Engineering an antibody Fv against a YbjN domain-containing protein

The target is a YbjN domain-containing protein from Paenirhodobacter enshiensis: MLSVAACCLSITATSLPAQVTGDVDVIQNLLETYGLKTKRGTDPAGDVMLTSRIEGISFDVYFYGCGKNAPCDSVQFSAGFDLPNGLSAEQLNNWNRDRRYGKLYTDDHGDPYLEYDINLDGDGVGPKNFDSSLEIWHSLITDFRNYIGW

The starting Fv, numbered sequentially along each chain, is: VH: EVQLVESGGGVVQPGGSLRLSCAASGFTPEFLADHWVRQAPGKGLEWVSVIIVWSGKKYYADSVKGRFSISRDDSKNSLYLQMNSLRTEDTALYYCAKQIRDNNNTDSSENYFRLVWGQGTTVTVSS VL: QSVLTQPPSASGTPGQRVTISCSGSSSDIDDSYVNWYQQLPGTAPKLLIYSDDRRHSGVPDRFSGSKSGTSASLAISGLQSEDEADYYCAAWFFFSWLVFGGGTKLTVL

Backbone model:
């Protein structure tokens, strides 16, 4: 009947939710958990990247602001489209003006690239937040495919 | 080896409701996504619903959307399927199927996933 | 909506090699991990092949999986009478949706 109450008062049972950070293994596991077949590789600079596909459209995941033994600050989803006639500056401007999220541009050959960056710096983001960002990427890539008739 | 046991099946009239449960026992790995899959008598397997364990997001087959609700109780490591407005075509053996990471993966460039299945619980919707 | 197509039946004699196909779109087959399940009468499906071509623990090496283009295949060499069962392919889609093939009833003559 002695001292049990004092032990209970010294314990605070708080836990932080698991956060999504810019760790390559974390991001790869999350994509694969959603059924996206994902391969790890390296970009031309020799930095780690992921490659995957969604609804038949290939995309890459780049990692930026990577410290030695620390999670990267951000990830960028990037999809390039081989479009023989390219897009005009007016079409690019119309897409970017009329759509939220992401950015659209063309390379030196006129091929469009659709990219979407996610900030994971500091404490990262919650699991539901990352899932919503992945849904945004899905919508961006499929909407653009439809926009160009690809 | 993890074992999954479904319960809550039974016989109900059209328009009725049932709540299915799935409990895990034995060595319990980290579950990644929890599914319900059904099999009508003499028919093939049909995916019904999933809940993503990590985020709590839920998805449903078109045939059950708006009538069925999937949920988890994390404290009990239990999976549920609330079935409302039941129809005769919902008659089936209902399986719990849980997605786990394959522990014998040796290729660091890819991860491998598989399902663990329960034995099923029977739902019969008849007038 | 995604569909995986299997032949409704297949047959062989003991010792023969039998192949069961699973066809779909590029997003169903090429972009996804394909699994194969065996279902004996009155039992839950049992995993044979996961991640396209990897055998599950305890599955005989006479079972193999492969994938080419928009088609996946389960091959059974050295066919035995106990291989008589229903066989399903399945694929994961975005947000962990599962799609099953219609199933193939294998008869061992």
């Amino acid at each position: 009947m002695l001292s049990v109450a004092a032990c209970c008062l010294s314990i605070t049972a708080t836990s932080l939710p698991a956060q999504v950070t810019g760790d390559v293994d974390v991001i790869q596991n999350l994509l694969e958990t959603y059924g996206l077949k994902t391969k790890r590789g390296t970009d031309p600079a020799g930095d780690v990247m992921l490659t995957s596909r969604i609804e038949g459209i290939s995309f890459d995941v780049y990692f930026y602001g990577c410290g030695k033994n620390a999670p990267c600050d951000s990830v960028q989803f990037s999809a390039g489209f081989d479009l023989p006639n390219g897009l005009s500056a007016e079409q690019l401007n119309n897409w970017n003006r009329d759509r939220r999220y992401g950015k659209l541009y063309t390379d030196d050959h006129g091929d469009p690239y659709l990219e979407y960056d996610i900030n994971l710096d500091g404490d990262g983001v919650g699991p539901k937040n990352f899932d919503s960002s992945l849904e945004i990427w899905h919508s961006l890539i499929t909407d653009f495919r439809n926009y160009i008739g690809w | 080896e993890v074992q999954l046991v479904e319960s809550g099946g039974g016989v109900v009239q059209p328009g009725g409701s049932l709540r299915l449960s799935c409990a895990a026992s034995g060595f319990t790995p980290e579950f990644l996504a929890d599914h319900w899959v059904r099999q009508a008598p003499g028919k093939g397997l049909e995916w019904v619903s999933v809940i993503i364990v990590w985020s709590g997001k839920k998805y449903y087959a078109d045939s059950v959307k708006g009538r069925f609700s999937i949920s988890r109780d994390d404290s009990k490591n239990s999976l549920y399927l609330q079935m409302n407005s039941l129809r005769t075509e919902d008659t089936a053996l209902y399986y719990c199927a849980k997605q786990i990471r394959d522990n014998n993966n040796t290729d660091s460039s890819e991860n491998y996933f598989r399902l663990v299945w329960g034995q099923g619980t029977t739902v019969t919707v008849s007038s | 909506q995604s569909v995986l197509t299997q032949p409704p039946s297949a047959s062989g004699t003991p010792g023969q090699r039998v192949t069961i196909s699973c066809s779909g779109s590029s997003s169903d087959i090429d972009d996804s991990y394909v699994n194969w399940y065996q279902q004996l009468p009155g039992t839950a499906p049992k995993l044979l092949i996961y991640s396209d071509d990897r055998r599950h623990s305890g599955v005989p090496d006479r079972f193999s999986g492969s994938k080419s283009g928009t088609s996946a295949s389960l091959a059974i060499s050295g066919l035995q009478s106990e291989d008589e069962a229903d066989y399903y392919c399945a694929a994961w889609f975005f947000f962990s949706w599962l799609v099953f093939g219609g199933g193939t009833k294998l008869t061992v003559l």

All structures and effects on binding are computed, not measured, and may be mistaken.

Round 1 makes the replacements H:R101->Q + H:E110->G in CDR-H3 (H: and L: mark the heavy and light chains; target residues have no prefix). H:R101 grazes N29, while H:E110 brushes Q28 and K37 through K39. Predicted binding is essentially unchanged, and the starting design remains the running best. The glutamine still grazes N29 and the glycine makes no lasting contact, suggesting that neither original side chain contributes much here.

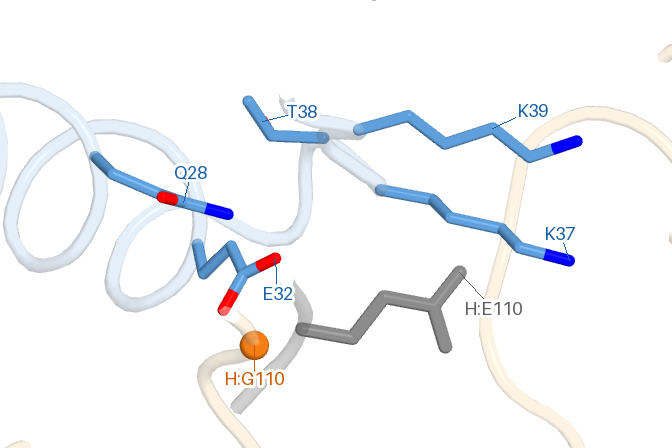
H:E110->G near Q28, E32 and K39, with the old side chain gray, the new one orange and target residues blue. Here and below, any dashes link polar atoms that lie close in one sampled model; a bond that most other predictions lack is treated as absent in the text.

Round 2 tries H:K57->S + H:S109->T + L:F93->H. In CDR-H2, H:K57 rests against D131 and forms a salt bridge with E135. H:S109 skims Q28 and T38 through R40, and L:F93, in CDR-L3, skims Y34 and G35. Predicted affinity is much higher, and this becomes the running best. H:S57 hydrogen-bonds to D131, the backbone of H:T109 bonds to Q28 and the R40 backbone, and L:H93 stays peripheral. Threonine's branched side chain may favor an extended conformation suited to backbone pairing, although no single replacement can be credited.

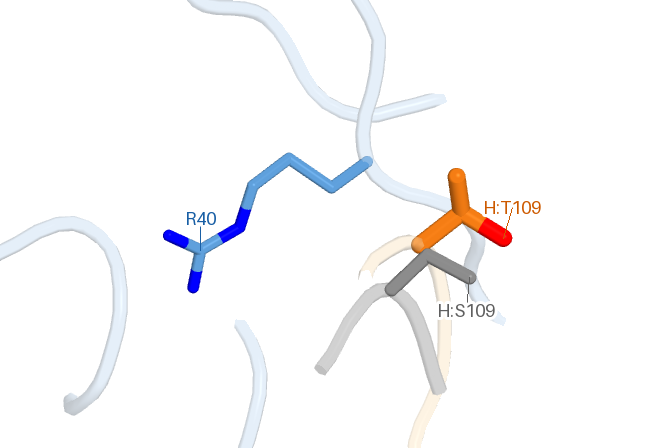
H:S109->T beside R40.

Round 3 introduces L:S32->Y + L:W92->G. L:S32, in CDR-L1, lightly touches G35 and K37, and L:W92, in CDR-L3, lies against G35. The pair is predicted to be very damaging and is dropped. The tyrosine hydrogen-bonds to the E55 backbone, but the Fv shifts, gaining polar contacts at D131 and E135 while H:W54 leaves L30 and P127. Removing the large L:W92 ring may deprive the original orientation of a support.

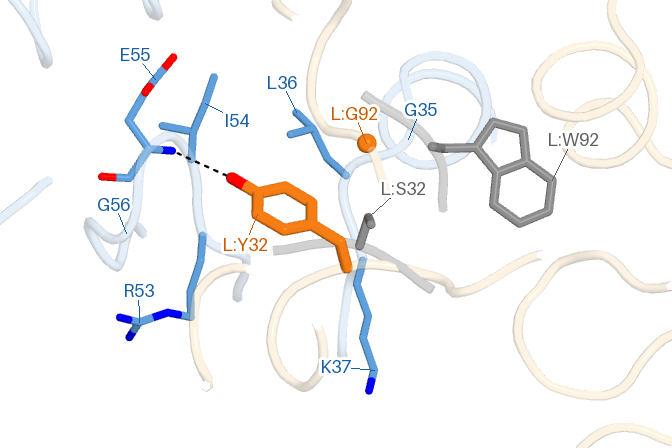
L:S32->Y + L:W92->G near G35, K37 and E55.

Round 4 alters CDR-H3 with H:Q99->E + H:N111->D + H:F113->L. H:Q99 grazes E32 and T33. The other two press against E32, to which H:N111 also hydrogen-bonds through its side chain and backbone. Predicted binding is reduced, so the running best stands. H:D111 and H:L113 still meet E32, but the hydrogen bonds from position 111 disappear. Repulsion between aspartate and E32 plausibly outweighs a new salt bridge from H:R101 to that glutamate.

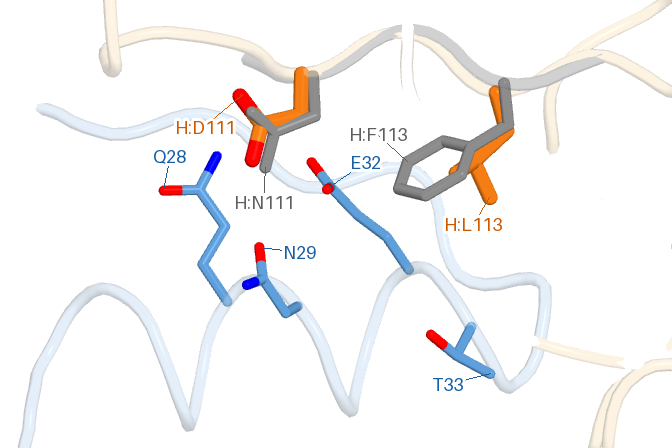
H:N111->D + H:F113->L near Q28, N29, E32 and T33.

Round 5 combines H:P29->S + L:F94->I. H:P29, in CDR-H1, has no persistent target contact, whereas L:F94 sits against L36, I54, L134 and H138. The combination is expected to enhance affinity and becomes the running best. Isoleucine keeps the aliphatic partners and exchanges H138 for Y34. In addition, L:F95 reaches L134, L:H93 hydrogen-bonds to E55, and H:I52 meets T33. A smaller, branched side chain may fit this hydrophobic patch better, though an indirect contribution from H:S29 remains possible.

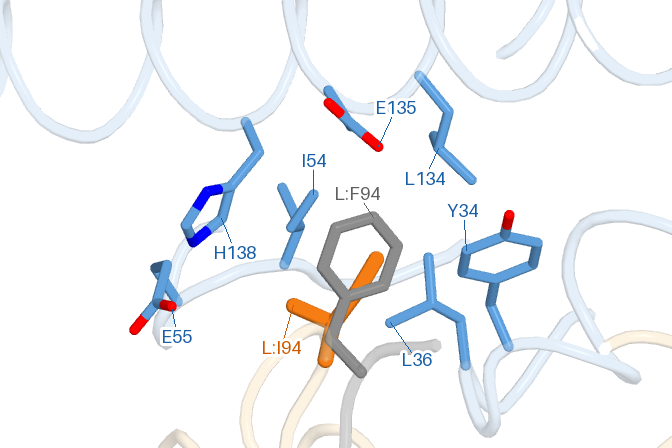
L:F94->I among Y34, L36, I54, L134 and H138.

Round 6 tests H:S108->P + H:L115->D, at CDR-H3 positions that do not steadily engage the target. Predicted affinity is much lower, and neither is kept. The new residues also lack contacts, yet H:N111 loses its backbone bond to E32 and L:S26 its bond to R53, even as CDR-L3 gains contacts. Proline's restricted backbone, or a charge in place of leucine, may reshape CDR-H3.

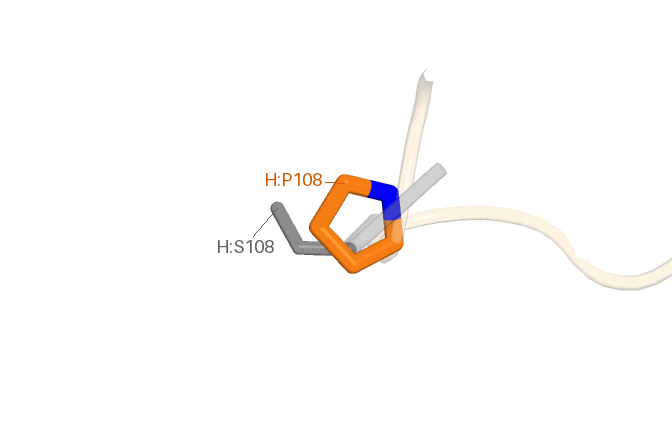
H:S108->P, with no target residue near enough to be shown.

Round 7 makes H:N111->L + L:S32->Y + L:W97->G. H:N111 hydrogen-bonds to E32, L:S32 brushes G35 and K37, and L:W97, in CDR-L3, leans on Y34. The set is expected to reduce affinity and is discarded. L:Y32 bonds to the E55 backbone, but H:L111 and L:G97 hold no stable contacts, and H:T109 no longer pairs with R40. The tyrosine's bond apparently cannot offset the lost hydrogen bonds and aromatic packing.

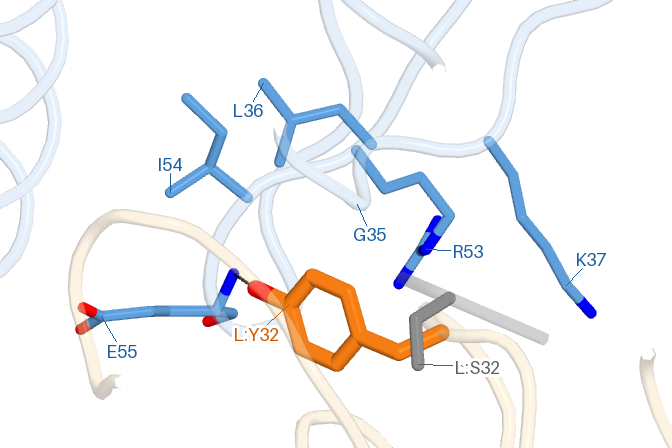
L:S32->Y near G35, K37 and E55.

In round 8 the replacements are H:K58->T + H:N111->L + L:S32->Y. H:K58, in CDR-H2, has no regular target partner; H:N111 bonds to E32, and L:S32 skims G35 and K37. Predicted binding is greatly reduced, leaving the running best in place. Leucine lies against E32 and tyrosine against G35 and L36, while H:T109 loses its bonds to Q28 and R40. Leucine's side chain cannot hydrogen-bond, which may loosen the neighboring stretch of loop.

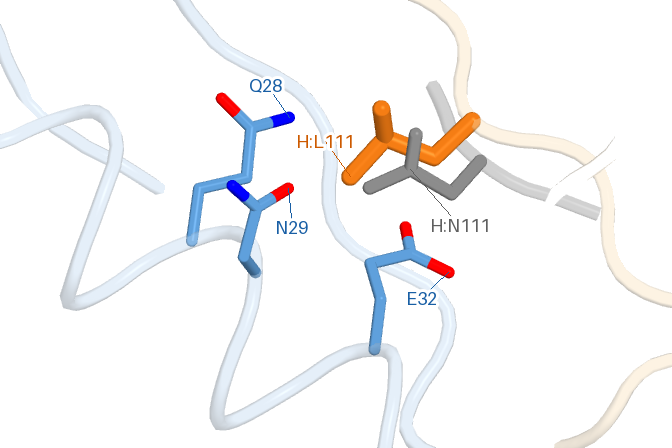
H:N111->L beside Q28, N29 and E32.

Round 9 tries H:D107->T + H:N111->L + L:S32->Y, joining a CDR-H3 residue without lasting contacts to the same E32-bonded asparagine and peripheral serine. This is predicted to be highly damaging and is set aside. H:T107 finds no partner, H:L111 meets E32 without hydrogen bonding, and L:Y32 only grazes the surface. The H:T109 pairing with R40 and the H:E110 contact with K39 are lost, again suggesting a disturbed CDR-H3.

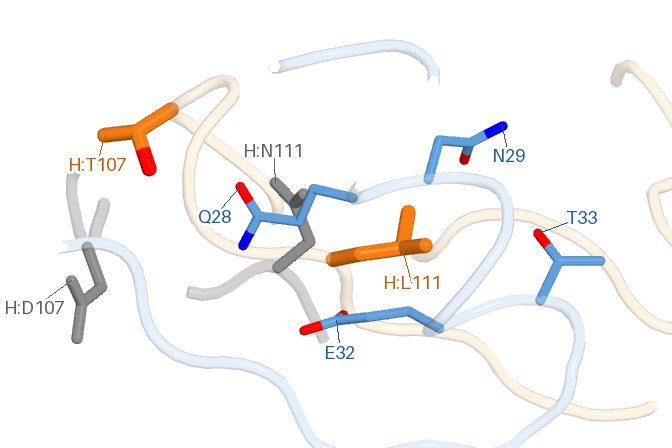
H:D107->T + H:N111->L with Q28, N29, E32 and T33.

Round 10 applies H:S108->P + H:E110->P + H:N111->L. H:S108 has no steady partner, H:E110 rests on K39, and H:N111 bonds to E32. Predicted affinity is far lower, so the running best stays. Neither proline engages the target, the leucine lies against Q28 and E32, and the H:T109 backbone bonds vanish. Prolines on both sides of that threonine probably hinder the conformation it needs.

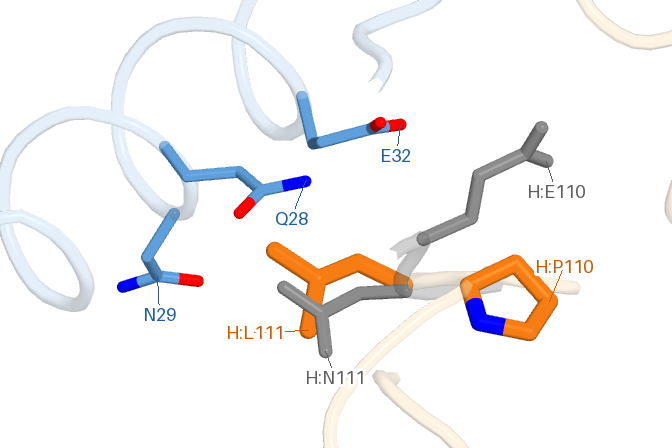
H:E110->P + H:N111->L near Q28, N29 and E32, with the earlier binder superimposed on the new pose.

Round 11 brings together H:S108->P + H:N111->L + L:S32->Y. Of the original residues, only H:N111 has a firm partner, E32. These replacements are expected to reduce affinity sharply and are not retained. Leucine now sits against N29 and tyrosine against G35 and L36. L:Y33 gains a bond to E32, but H:T109 lets go of R40 and L:S27 loses its bond to E55. The added packing seems a poor substitute for the original polar network.

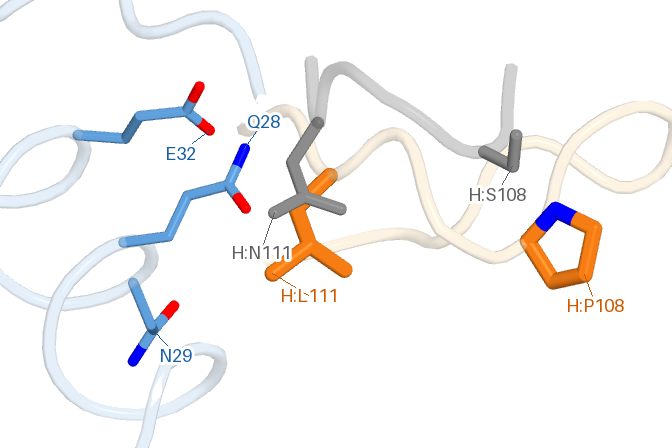
H:S108->P + H:N111->L with Q28, N29 and E32.

Round 12 examines H:E110->I + L:S32->R. The glutamate lies against K39, and the serine brushes G35 and K37. Predicted binding is strongly reduced, and the pair is rejected. Isoleucine loses K39, arginine remains marginal, and H:N111 loses its backbone bond to E32. Both replacements make the binder more positive near target lysines, which may be unfavorable. Removing the glutamate was tolerated in round 1, however, so its charge alone is an unlikely explanation.

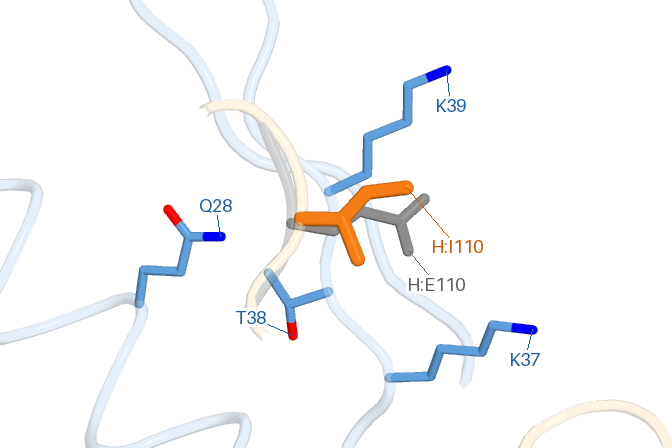
H:E110->I near Q28, K37, T38 and K39.

Round 13 makes H:E30->D + H:N111->L + H:Y112->N. H:N111 bonds to E32, while its neighbor H:Y112 and the CDR-H1 residue H:E30 have no sustained target contacts. Predicted affinity is lower, and the running best is retained. Leucine rests against Q28 and E32, and the other new residues stay unengaged. With contacts elsewhere preserved, the missing hydrogen bonds to E32 are the likeliest cause.

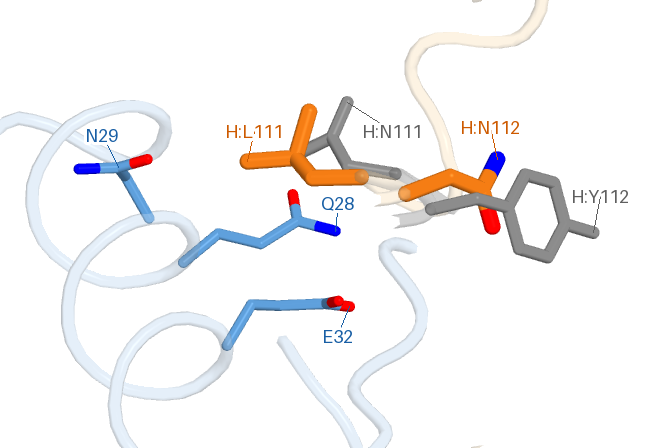
H:N111->L + H:Y112->N with Q28, N29 and E32.

Round 14 tests H:W54->D + H:T109->S + H:N111->L. H:W54, in CDR-H2, covers A18, V20, V26, L30 and P127; H:T109 engages Q28, K39 and R40; and H:N111 bonds to E32. The set is predicted to be severely damaging and is dropped. Aspartate merely grazes P17 and P127, serine disengages, and leucine only skims N29. A small, charged residue is poorly suited to the nonpolar patch, and this probably compounds the losses in CDR-H3.

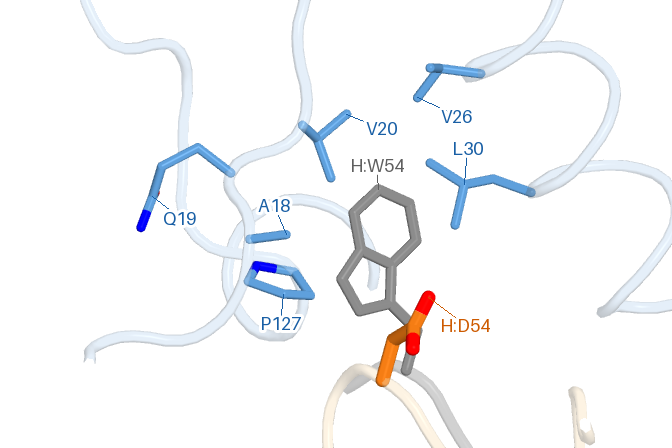
H:W54->D near A18, V20, V26, L30 and P127.

Round 15 pairs H:S108->P + L:S32->Y. The first serine has no stable contact, and the second lightly touches G35 and K37. Predicted affinity is much lower, and neither replacement is carried forward. Proline finds no partner and tyrosine settles against G35 and L36, while L:S26 and L:S27 lose their bonds to R53 and E55. Since H:N111 is retained, a stiffened CDR-H3, a crowded CDR-L1 or both may suffice for the loss.

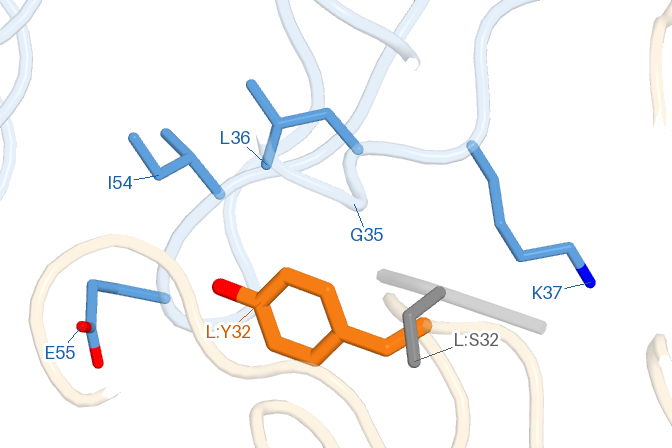
L:S32->Y near G35, L36, K37 and E55.

The best design overall comes from round 5 and carries H:P29->S + H:K57->S + H:S109->T + L:F93->H + L:F94->I. Its predicted affinity is much higher than the starting design's, and its interface is modelled with confidence.

Its sequence is: VH: EVQLVESGGGVVQPGGSLRLSCAASGFTSEFLADHWVRQAPGKGLEWVSVIIVWSGSKYYADSVKGRFSISRDDSKNSLYLQMNSLRTEDTALYYCAKQIRDNNNTDSTENYFRLVWGQGTTVTVSS VL: QSVLTQPPSASGTPGQRVTISCSGSSSDIDDSYVNWYQQLPGTAPKLLIYSDDRRHSGVPDRFSGSKSGTSASLAISGLQSEDEADYYCAAWHIFSWLVFGGGTKLTVL

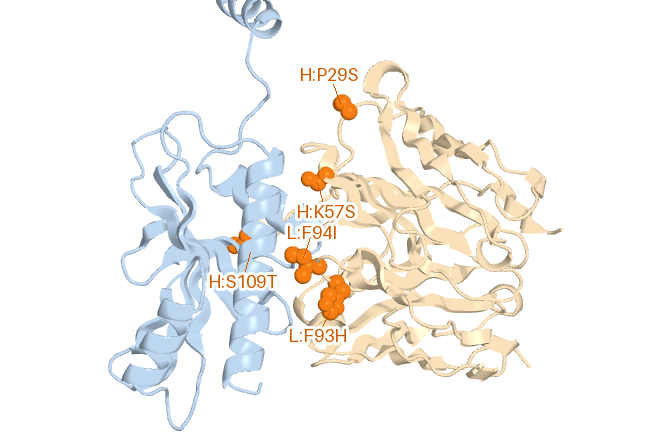
The whole final complex, with the target pale blue, the binder pale orange and side chains that differ from the start as orange spheres.

Against this target, the predictions favor hydrophobic side chains at two sites. H:W54 covers the patch around V20, L30 and P127, while a branched aliphatic residue at L:94 and the aromatic L:F95 and L:W97 share the surface formed by Y34, L36, I54 and L134. L:W92 lies against neighboring G35.

Around these sites, they favor polar partners: asparagine at H:111 for E32, threonine at H:109 for backbone pairing with R40, serine at H:57 for D131 and histidine at L:93 for E55. The acidic L:D30 and L:D31 pair with R53, and L:D52 with K37, though these positions go untested.

The predictions disfavor leucine or aspartate at H:111, proline at H:108, bulky residues at L:32 and removal of the interface tryptophans. Because every replacement is tried in combination, these preferences are inferences from the contacts and recurring patterns.